The target was a pyridoxamine 5'-phosphate oxidase N-terminal domain-containing protein, possibly just one domain of it: MAKMSKEVMDMFNDQSASKILATLDEKGTVNLAPKGTLSAIDEETIVFADIFGSKTNKNLEKTKKATALSFKFPPAGYQVKGTFQGFQTSGPLFDQFAKNVKEKMKLDVKGVGTIKVEEVFTVNPRDAAKK

The starting design was an 87-residue minibinder: GANFLFFDFDDIDPRFAVRLVLLLSAARQNPRKTKEYRKFLREYIKRKRKKGDPKKYRESILQALGVALEFGDQDFVEELRALLAQI

This is the structural model for those sequences.
Amino acid sequence: MAKMSKEVMDMFNDQSASKILATLDEKGTVNLAPKGTLSAIDEETIVFADIFGSKTNKNLEKTKKATALSFKFPPAGYQVKGTFQGFQTSGPLFDQFAKNVKEKMKLDVKGVGTIKVEEVFTVNPRDAAKK
Amino acid sequence: GANFLFFDFDDIDPRFAVRLVLLLSAARQNPRKTKEYRKFLREYIKRKRKKGDPKKYRESILQALGVALEFGDQDFVEELRALLAQI
Repeated sequence: MAKMSKEVMDMFNDQSASKILATLDEKGTVNLAPKGTLSAIDEETIVFADIFGSKTNKNLEKTKKATALSFKFPPAGYQVKGTFQGFQTSGPLFDQFAKNVKEKMKLDVKGVGTIKVEEVFTVNPRDAAKK
Repeated sequence: GANFLFFDFDDIDPRFAVRLVLLLSAARQNPRKTKEYRKFLREYIKRKRKKGDPKKYRESILQALGVALEFGDQDFVEELRALLAQI
């Protein structure tokens, strides 16, 4: 079971990075959903605010499988794979996201999704070539 | 000023999802790129309208409005509010 290094967490916490959440349905069909709030709160946990989730939420409830990607140019980035743990609808993390989204976008947050990190992969061409 | 992009999209073709995150990141780094994200989001809204689900159409306008508000793109905000008022 892998934990995120500081470099991986920094990439997910860099809000200028491109952020995508990938999920699978029961047939293995992939859905890709742009989610700018994907971030690391500790070395094992990725979170995101759910505002407009639809197919993503159905997939997460049914298969629990999640892959988060954060990357920038020149090419550097990471993907993390893990298990969806549920949506929080109260508490300090929820309140923080809800306040920020309301202030910036004038939208309500339905919940904060939590992913337990199990695997970490580089998407850097140099590091990938070593495999 | 914060370094946050709070966008949240779903029910979008995966190829367009990748293009969208790249356009939003580029627009954040260089405000002169704002025309490109507008064009993309107009097309996204148009596709949702053609699908015929009124809830998803309204949501697509709100998604775009949130992005425009976050970027301070007042001209696009006014455009999207006018569109929202029509439904």

The site centered on the target's Pro34 to Thr37 stretch and its Ile51 to Thr56 turn, flanked by Gln15 to Ile20, Phe71 and the helix bearing Asn100 to Met105. The binder met it with an extended N-terminal loop and its first and third helices. All structures and effects described here were computed by a model that predicts and rates interfaces, and none was measured. Each design was made from the baseline, the best binder up to that point.

The first design, F4N/F6D, changed two loop residues. Phe4 had touched the target's Gln15, and Phe6 its Thr37, Asn100, Val101, Lys104 and Met105. Given these mutations, the model expected greatly diminished binding. It could not place the binder reliably, perhaps because small polar groups covered the surface poorly compared with aromatic rings.

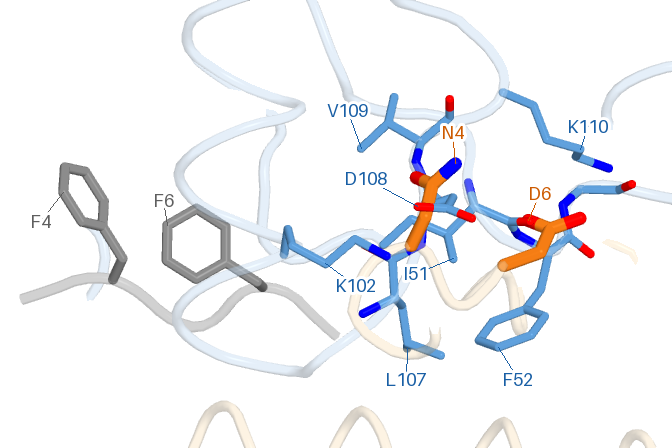
F4N/F6D laid onto the baseline pose near target Ile51, Phe52 and Leu107, with old side chains gray, new ones orange and target residues blue. Only one of the repeated predictions is pictured each time, with dashes for its possible hydrogen bonds; only those that persist from model to model count as bonds in the text.

F6R/V21Y replaced Phe6 again, along with Val21, which lay against the target's Ser18, Ile20 and Pro34. Upon these mutations, the complex was predicted to form much less readily. No dependable arrangement emerged. A charge at position 6 or crowding at position 21 could have been responsible.

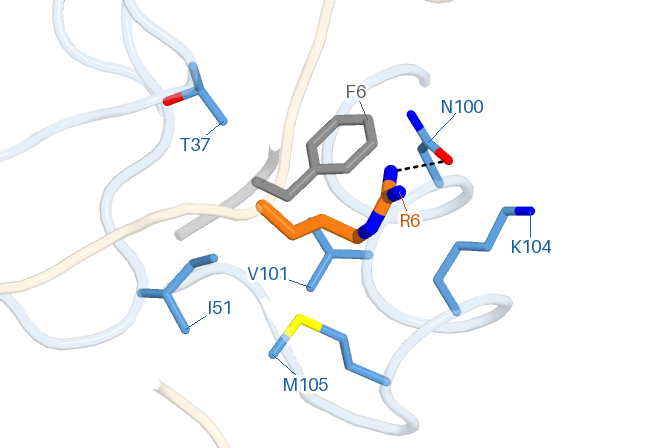
F6R beside target Thr37, Val101 and Met105.

In F7N/D8S, the outgoing Phe7 had covered the target's Pro34 to Gly36, pairing backbones with Gly36. Asp8 had formed a salt bridge with target Lys35 and hydrogen bonds to the Ile51 and Phe52 backbone, despite the like charge of nearby Asp50. For this variant, predicted affinity fell far below the baseline. Its position was uncertain, plausibly because it gave up both a ring and a charge pair.

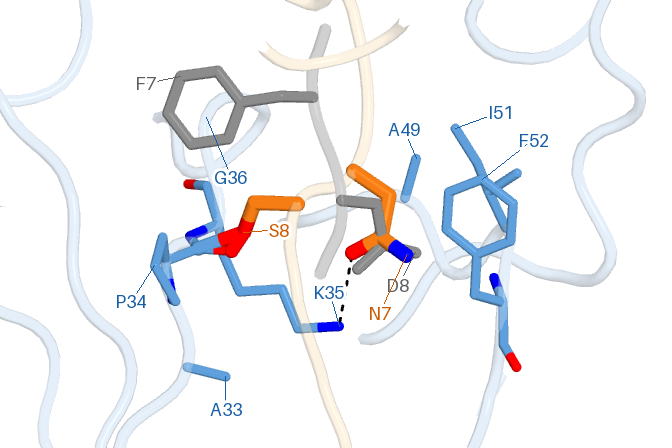
F7N/D8S with target Pro34, Lys35, Ile51 and Phe52.

F9A removed a ring that rested on the target's Pro34, to which Phe9 also made a backbone hydrogen bond. Given this mutation alone, the model expected much weaker binding and settled on no clear complex. Alanine can make the same backbone bond, so the side chain probably mattered, as aromatic rings stack well on proline.

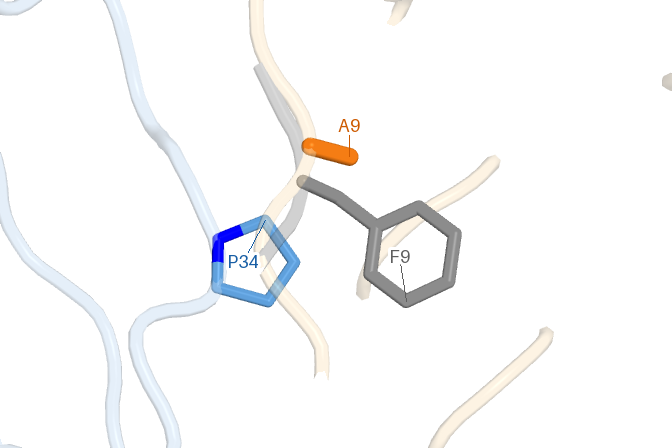
F9A next to target Pro34.

F7Y/F9A repeated that truncation and added a hydroxyl to Phe7, over the target's Pro34 to Gly36. Upon this pairing, the modelled complex formed far less readily. The binding mode was again unresolved. F9A was enough to explain the loss, so little could be learned about Tyr7.

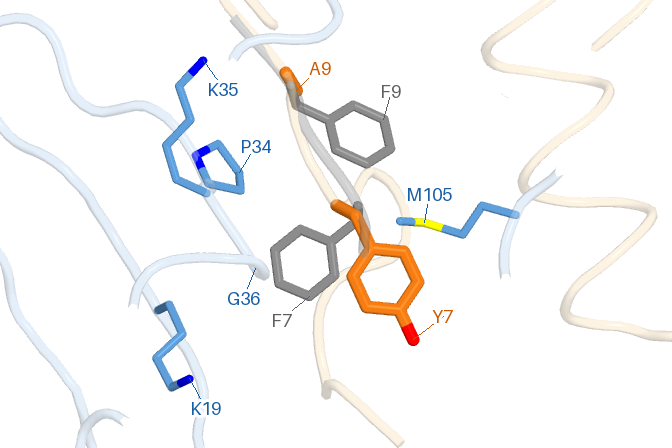
F7Y/F9A with target Lys19 and Pro34 to Gly36.

D10T altered an aspartate nestled against the target's Gly53 to Thr56, hydrogen bonding to Asn31, Thr56 and the backbone of Ser54 to Thr56. For this variant, predicted affinity dropped steeply. Thr10 only touched Gly53 and bonded to the Phe52 backbone. A carboxylate can accept hydrogen bonds from several backbone amides at once, which a lone hydroxyl probably could not match.

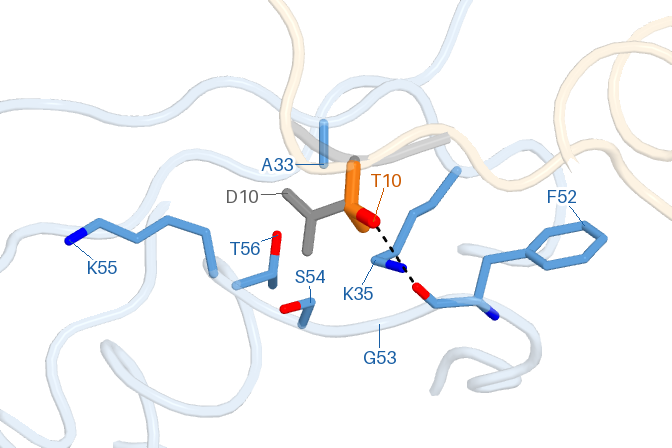
D10T at the target's Phe52 to Thr56 turn.

D10N/A17Y changed the same aspartate together with Ala17, which contacted the target's Leu32 and Pro34. Given both mutations, the model expected sharply reduced binding. It offered no trustworthy structure. Asparagine preserved the shape of aspartate without its charge, but bulk at position 17 was also a possible cause.

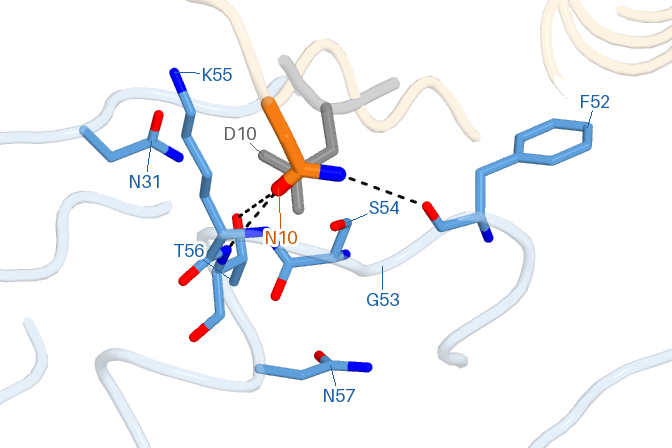
D10N near target Asn31 and Gly53 to Thr56.

A26R/E70D involved the edge of the interface, where Ala26 had no steady contact and Glu70 only grazed the target's Lys104 and Met105. Upon these mutations, the complex was predicted to form more readily, and the design became the baseline. Neither new residue held a lasting contact, leaving the gain without a direct explanation. Elsewhere, the binder's Leu5 settled against target Gln15 and Gly36 and paired backbones with Thr37, while Phe4, Asp11 and Ser25 lost contacts.

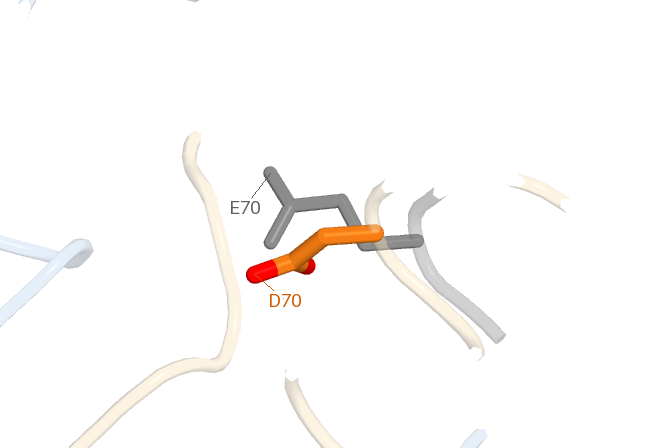
E70D, with the old binder laid onto the new pose and no target residue close enough to draw.

S25A removed a hydroxyl from the first helix, where Ser25 now only brushed the target's Ser18 and Phe73. For this variant, predicted affinity rose greatly, and it was adopted as the baseline. Ala25 packed against target Phe71 and Phe73 and made a backbone hydrogen bond to Ser18, while the binder's Arg26 also reached Phe73. A methyl group likely suited this aromatic patch better than a hydroxyl, which is costly to strip of water.

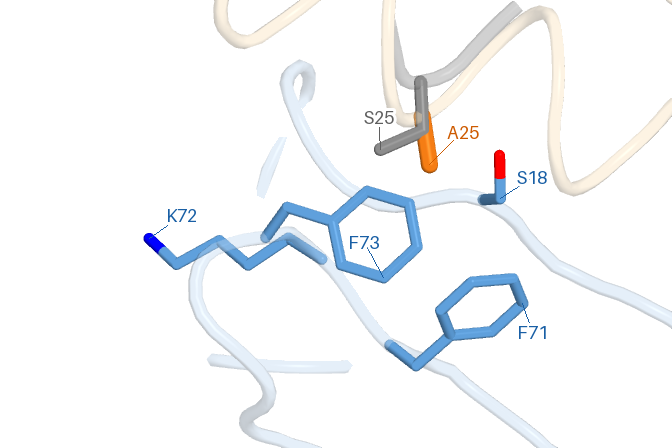
S25A with target Ser18, Phe71 and Phe73.

L62M/L69W changed the third helix, where Leu62 touched the target's Phe52 and Leu107, and Leu69 its Lys104. Given these mutations, the model expected diminished binding. Trp69 added contact with Met105, but Met62 lost Phe52. That loss may have outweighed the gain, although the mutations were not separated.

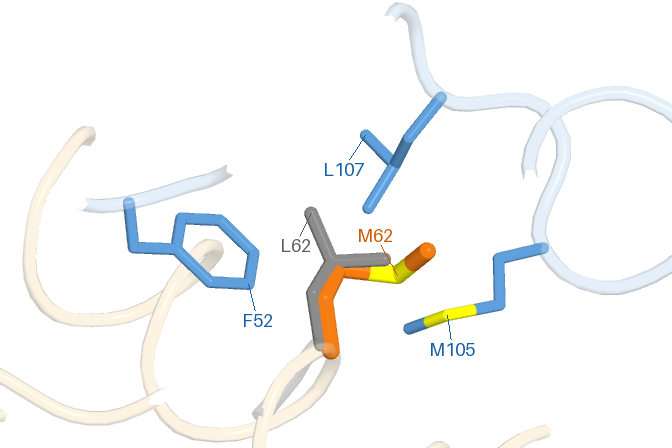
L62M among target Phe52, Met105 and Leu107.

D10S returned to the aspartate held in the target's Gly53 to Thr56 turn. Upon this mutation, the predicted complex formed much less readily. Ser10 touched Gly53 and bonded to Lys35, but the network with Asn31 and the turn was gone. Unbranched serine fared poorly just as threonine had, suggesting that the missing carboxylate was the common problem.

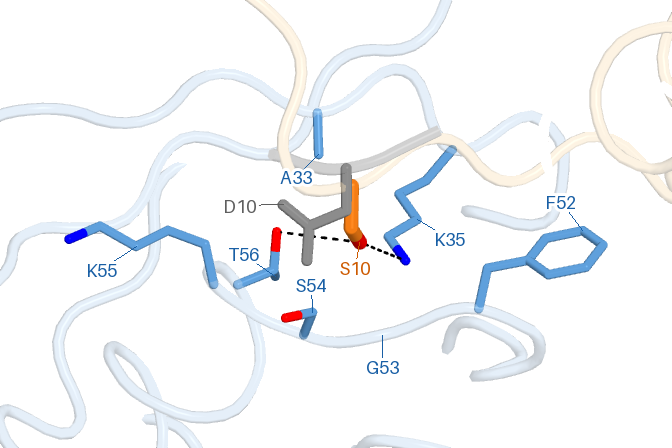
D10S between target Lys35 and Gly53 to Thr56.

V21P/E59P put proline into two helices. Val21 had contacted the target's Ser18, Ile20, Pro34 and Phe71, and Glu59 its Phe52. For this variant, modelled affinity fell far. The binder could not be positioned with confidence. Proline lacks the amide hydrogen used in helical bonding, so either mutation may have distorted the fold.

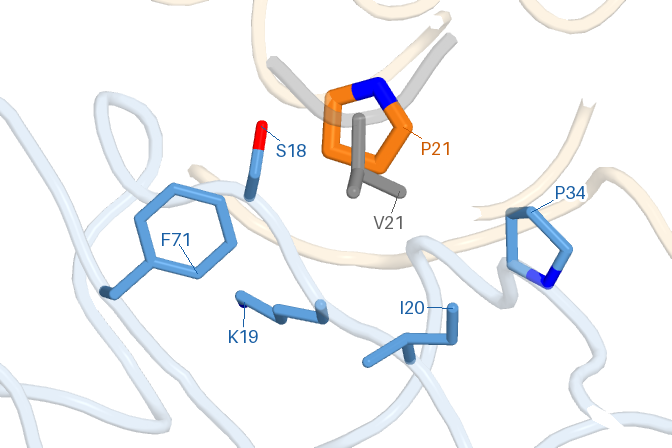
V21P laid onto the baseline pose, near target Ser18, Ile20, Pro34 and Phe71.

R28Y/L62F replaced Arg28, which touched the target's Ser16 and bonded to its Gln15 backbone, and Leu62, which lay on its Phe52 and Leu107. Given these mutations, the model expected essentially unaltered binding, and the baseline stood. Tyr28 lost the hydrogen bond but touched target Ser16 and Ala17, and the binder's Ala25 lost its bond to Ser18. Phe62 kept both partners, suggesting room for a larger hydrophobic group.

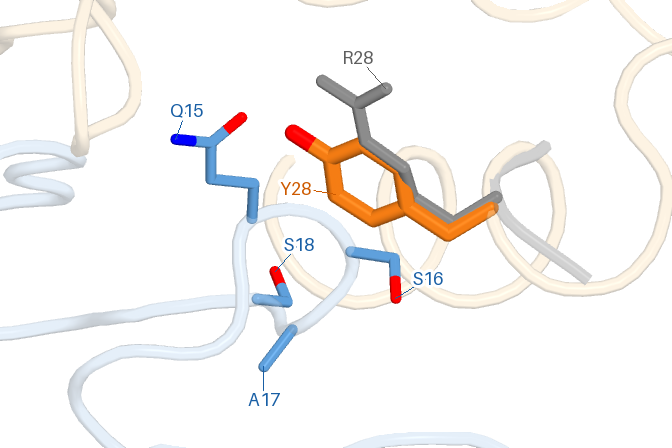
R28Y along target Gln15 to Ser18.

E59R reversed the charge of a residue resting on the target's Phe52. Upon this mutation, the complex was predicted to form about as readily, and the change was not kept. Arg59 touched the same ring, so this contact probably depended little on the sign of the charge.

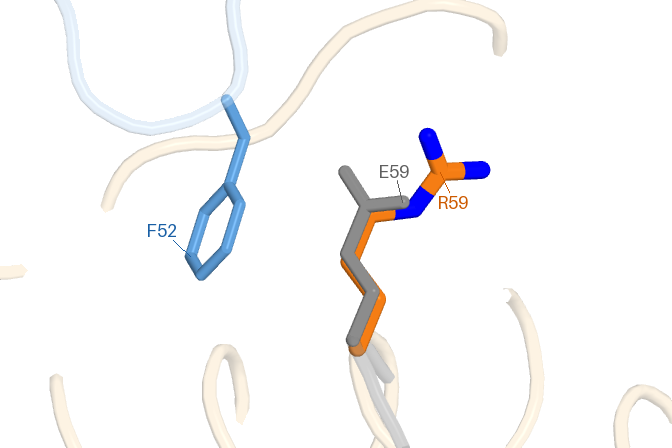
E59R beside target Phe52.

F4Y/F7Y added hydroxyls to two loop rings. Phe4 by now lay against the target's Thr37, Phe97, Asn100 and Val101, while Phe7 still covered Pro34 to Gly36. For this variant, predicted affinity rose, making it the baseline. Tyr4 packed on target Thr37, Ser39 and Phe97 and hydrogen bonded to Asn100 and, through its backbone, Gln15. Tyr7 kept the old contacts and added a bond to the Lys19 backbone. Each tyrosine appeared to combine packing with polar recognition, though their separate contributions were unknown.

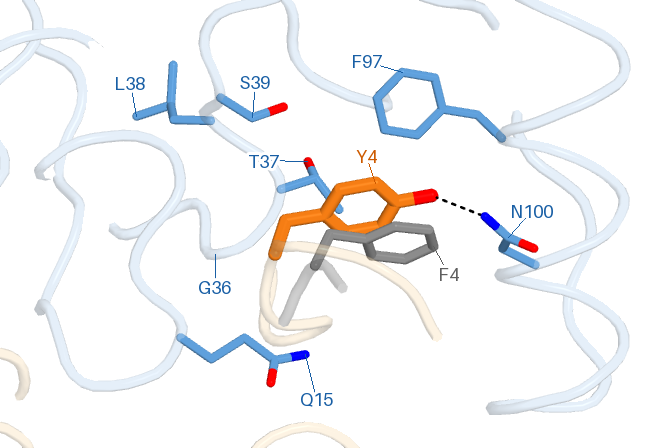
F4Y with target Gln15, Thr37, Ser39, Phe97 and Asn100.

L5Y/Q63L changed Leu5, which touched the target's Gln15 and paired backbones with Gly36 and Thr37, and Gln63, which touched its Phe52. Given these mutations, the model expected much poorer binding. Leu63 retained Phe52. Tyr5 bonded to the target backbone from Asp14 to Ser16 but lost the Gly36 pairing, and binder residues 2 to 4 shed contacts. The larger ring may have displaced the loop.

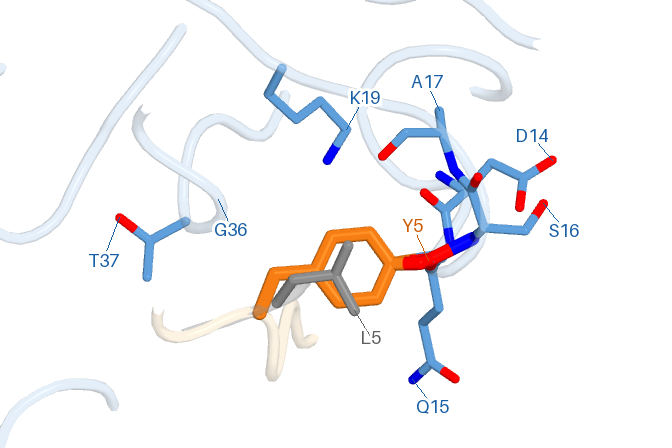
L5Y near target Asp14 to Ser16, Gly36 and Thr37.

R26K/R28K exchanged two arginines, Arg26 on the target's Phe73 and Arg28 at its Gln15 and Ser16. Upon these mutations, the modelled complex formed about as readily, so the baseline remained. The lysines kept the packing on Phe73 and Ser16. The bond to the Gln15 backbone disappeared, as with Tyr28, and was apparently dispensable.

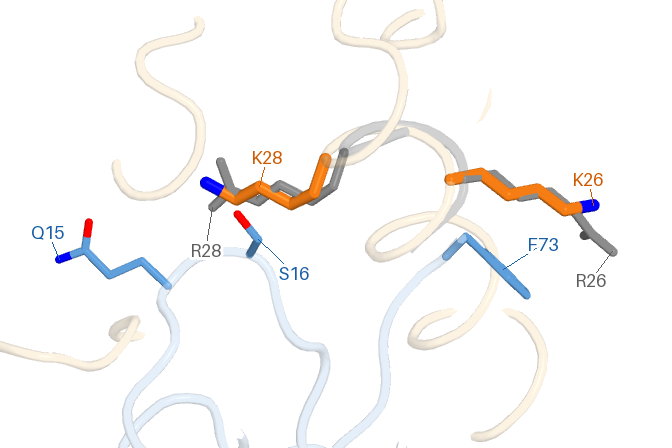
R26K/R28K with target Gln15, Ser16 and Phe73.

D8L/L62Q replaced Asp8, the partner of the target's Lys35 and Ile51 to Phe52 backbone, and Leu62, on its Phe52 and Leu107. For this variant, predicted affinity declined sharply. Both new residues still packed in place, but Leu8 made neither the salt bridge nor the hydrogen bonds. Losing those bonds, or placing a polar amide on a hydrophobic patch, could explain the result.

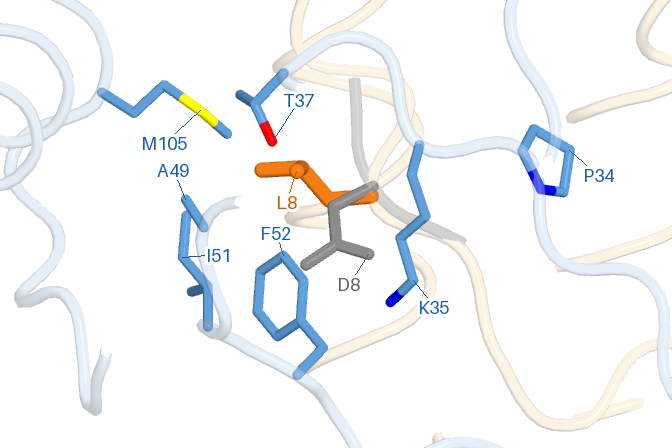
D8L with target Lys35, Ile51 and Phe52.

Y4I/F9V replaced Tyr4, which spanned the target's Thr37, Ser39, Phe97 and Asn100, and Phe9, on its Pro34. Given these mutations, the model expected greatly weakened binding. Ile4 touched only Gln15. Val9 kept its contacts with Pro34, but the binder's Ile12 lost that residue. Branched aliphatic groups seemed poor substitutes for the rings at one or both positions.

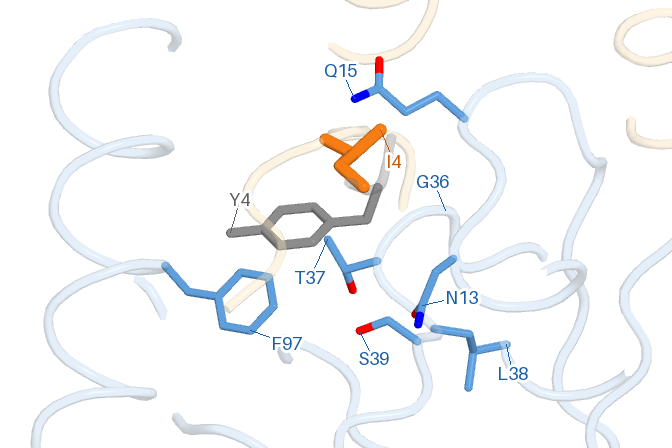
Y4I near target Gln15, Thr37, Ser39 and Phe97.

The best design, F4Y/F7Y/S25A/A26R/E70D, had a confidently modelled interface and far better predicted binding than the start: GANYLFYDFDDIDPRFAVRLVLLLARARQNPRKTKEYRKFLREYIKRKRKKGDPKKYRESILQALGVALDFGDQDFVEELRALLAQI

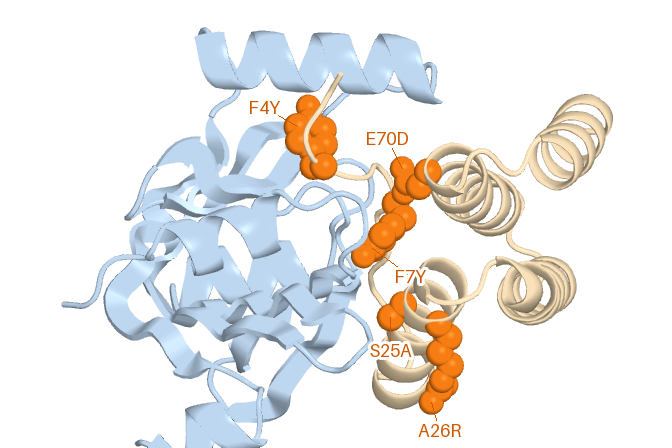
The final complex, with the target pale blue, the binder pale orange and side chains that differ from the start as orange spheres.

Overall, the predictions favored an extended binder loop paired with the target's backbone at Pro34, Gly36 and Thr37. Single mutations gave the clearest preferences: a ring at position 9 on target Pro34, aspartate at 10 in the Gly53 to Thr56 turn, and alanine over serine at 25 against Phe71 and Phe73. Combined mutations pointed less firmly to tyrosines at 4 and 7, leucine at 5, phenylalanine at 6, aspartate at 8 facing target Lys35, and leucine or phenylalanine at 62 on Phe52. Binder positions 26, 28 and 59 tolerated some variety. The model disfavored designs that stripped the loop of its rings or carboxylates, enlarged positions 5, 17 or 21, or put proline into the helices.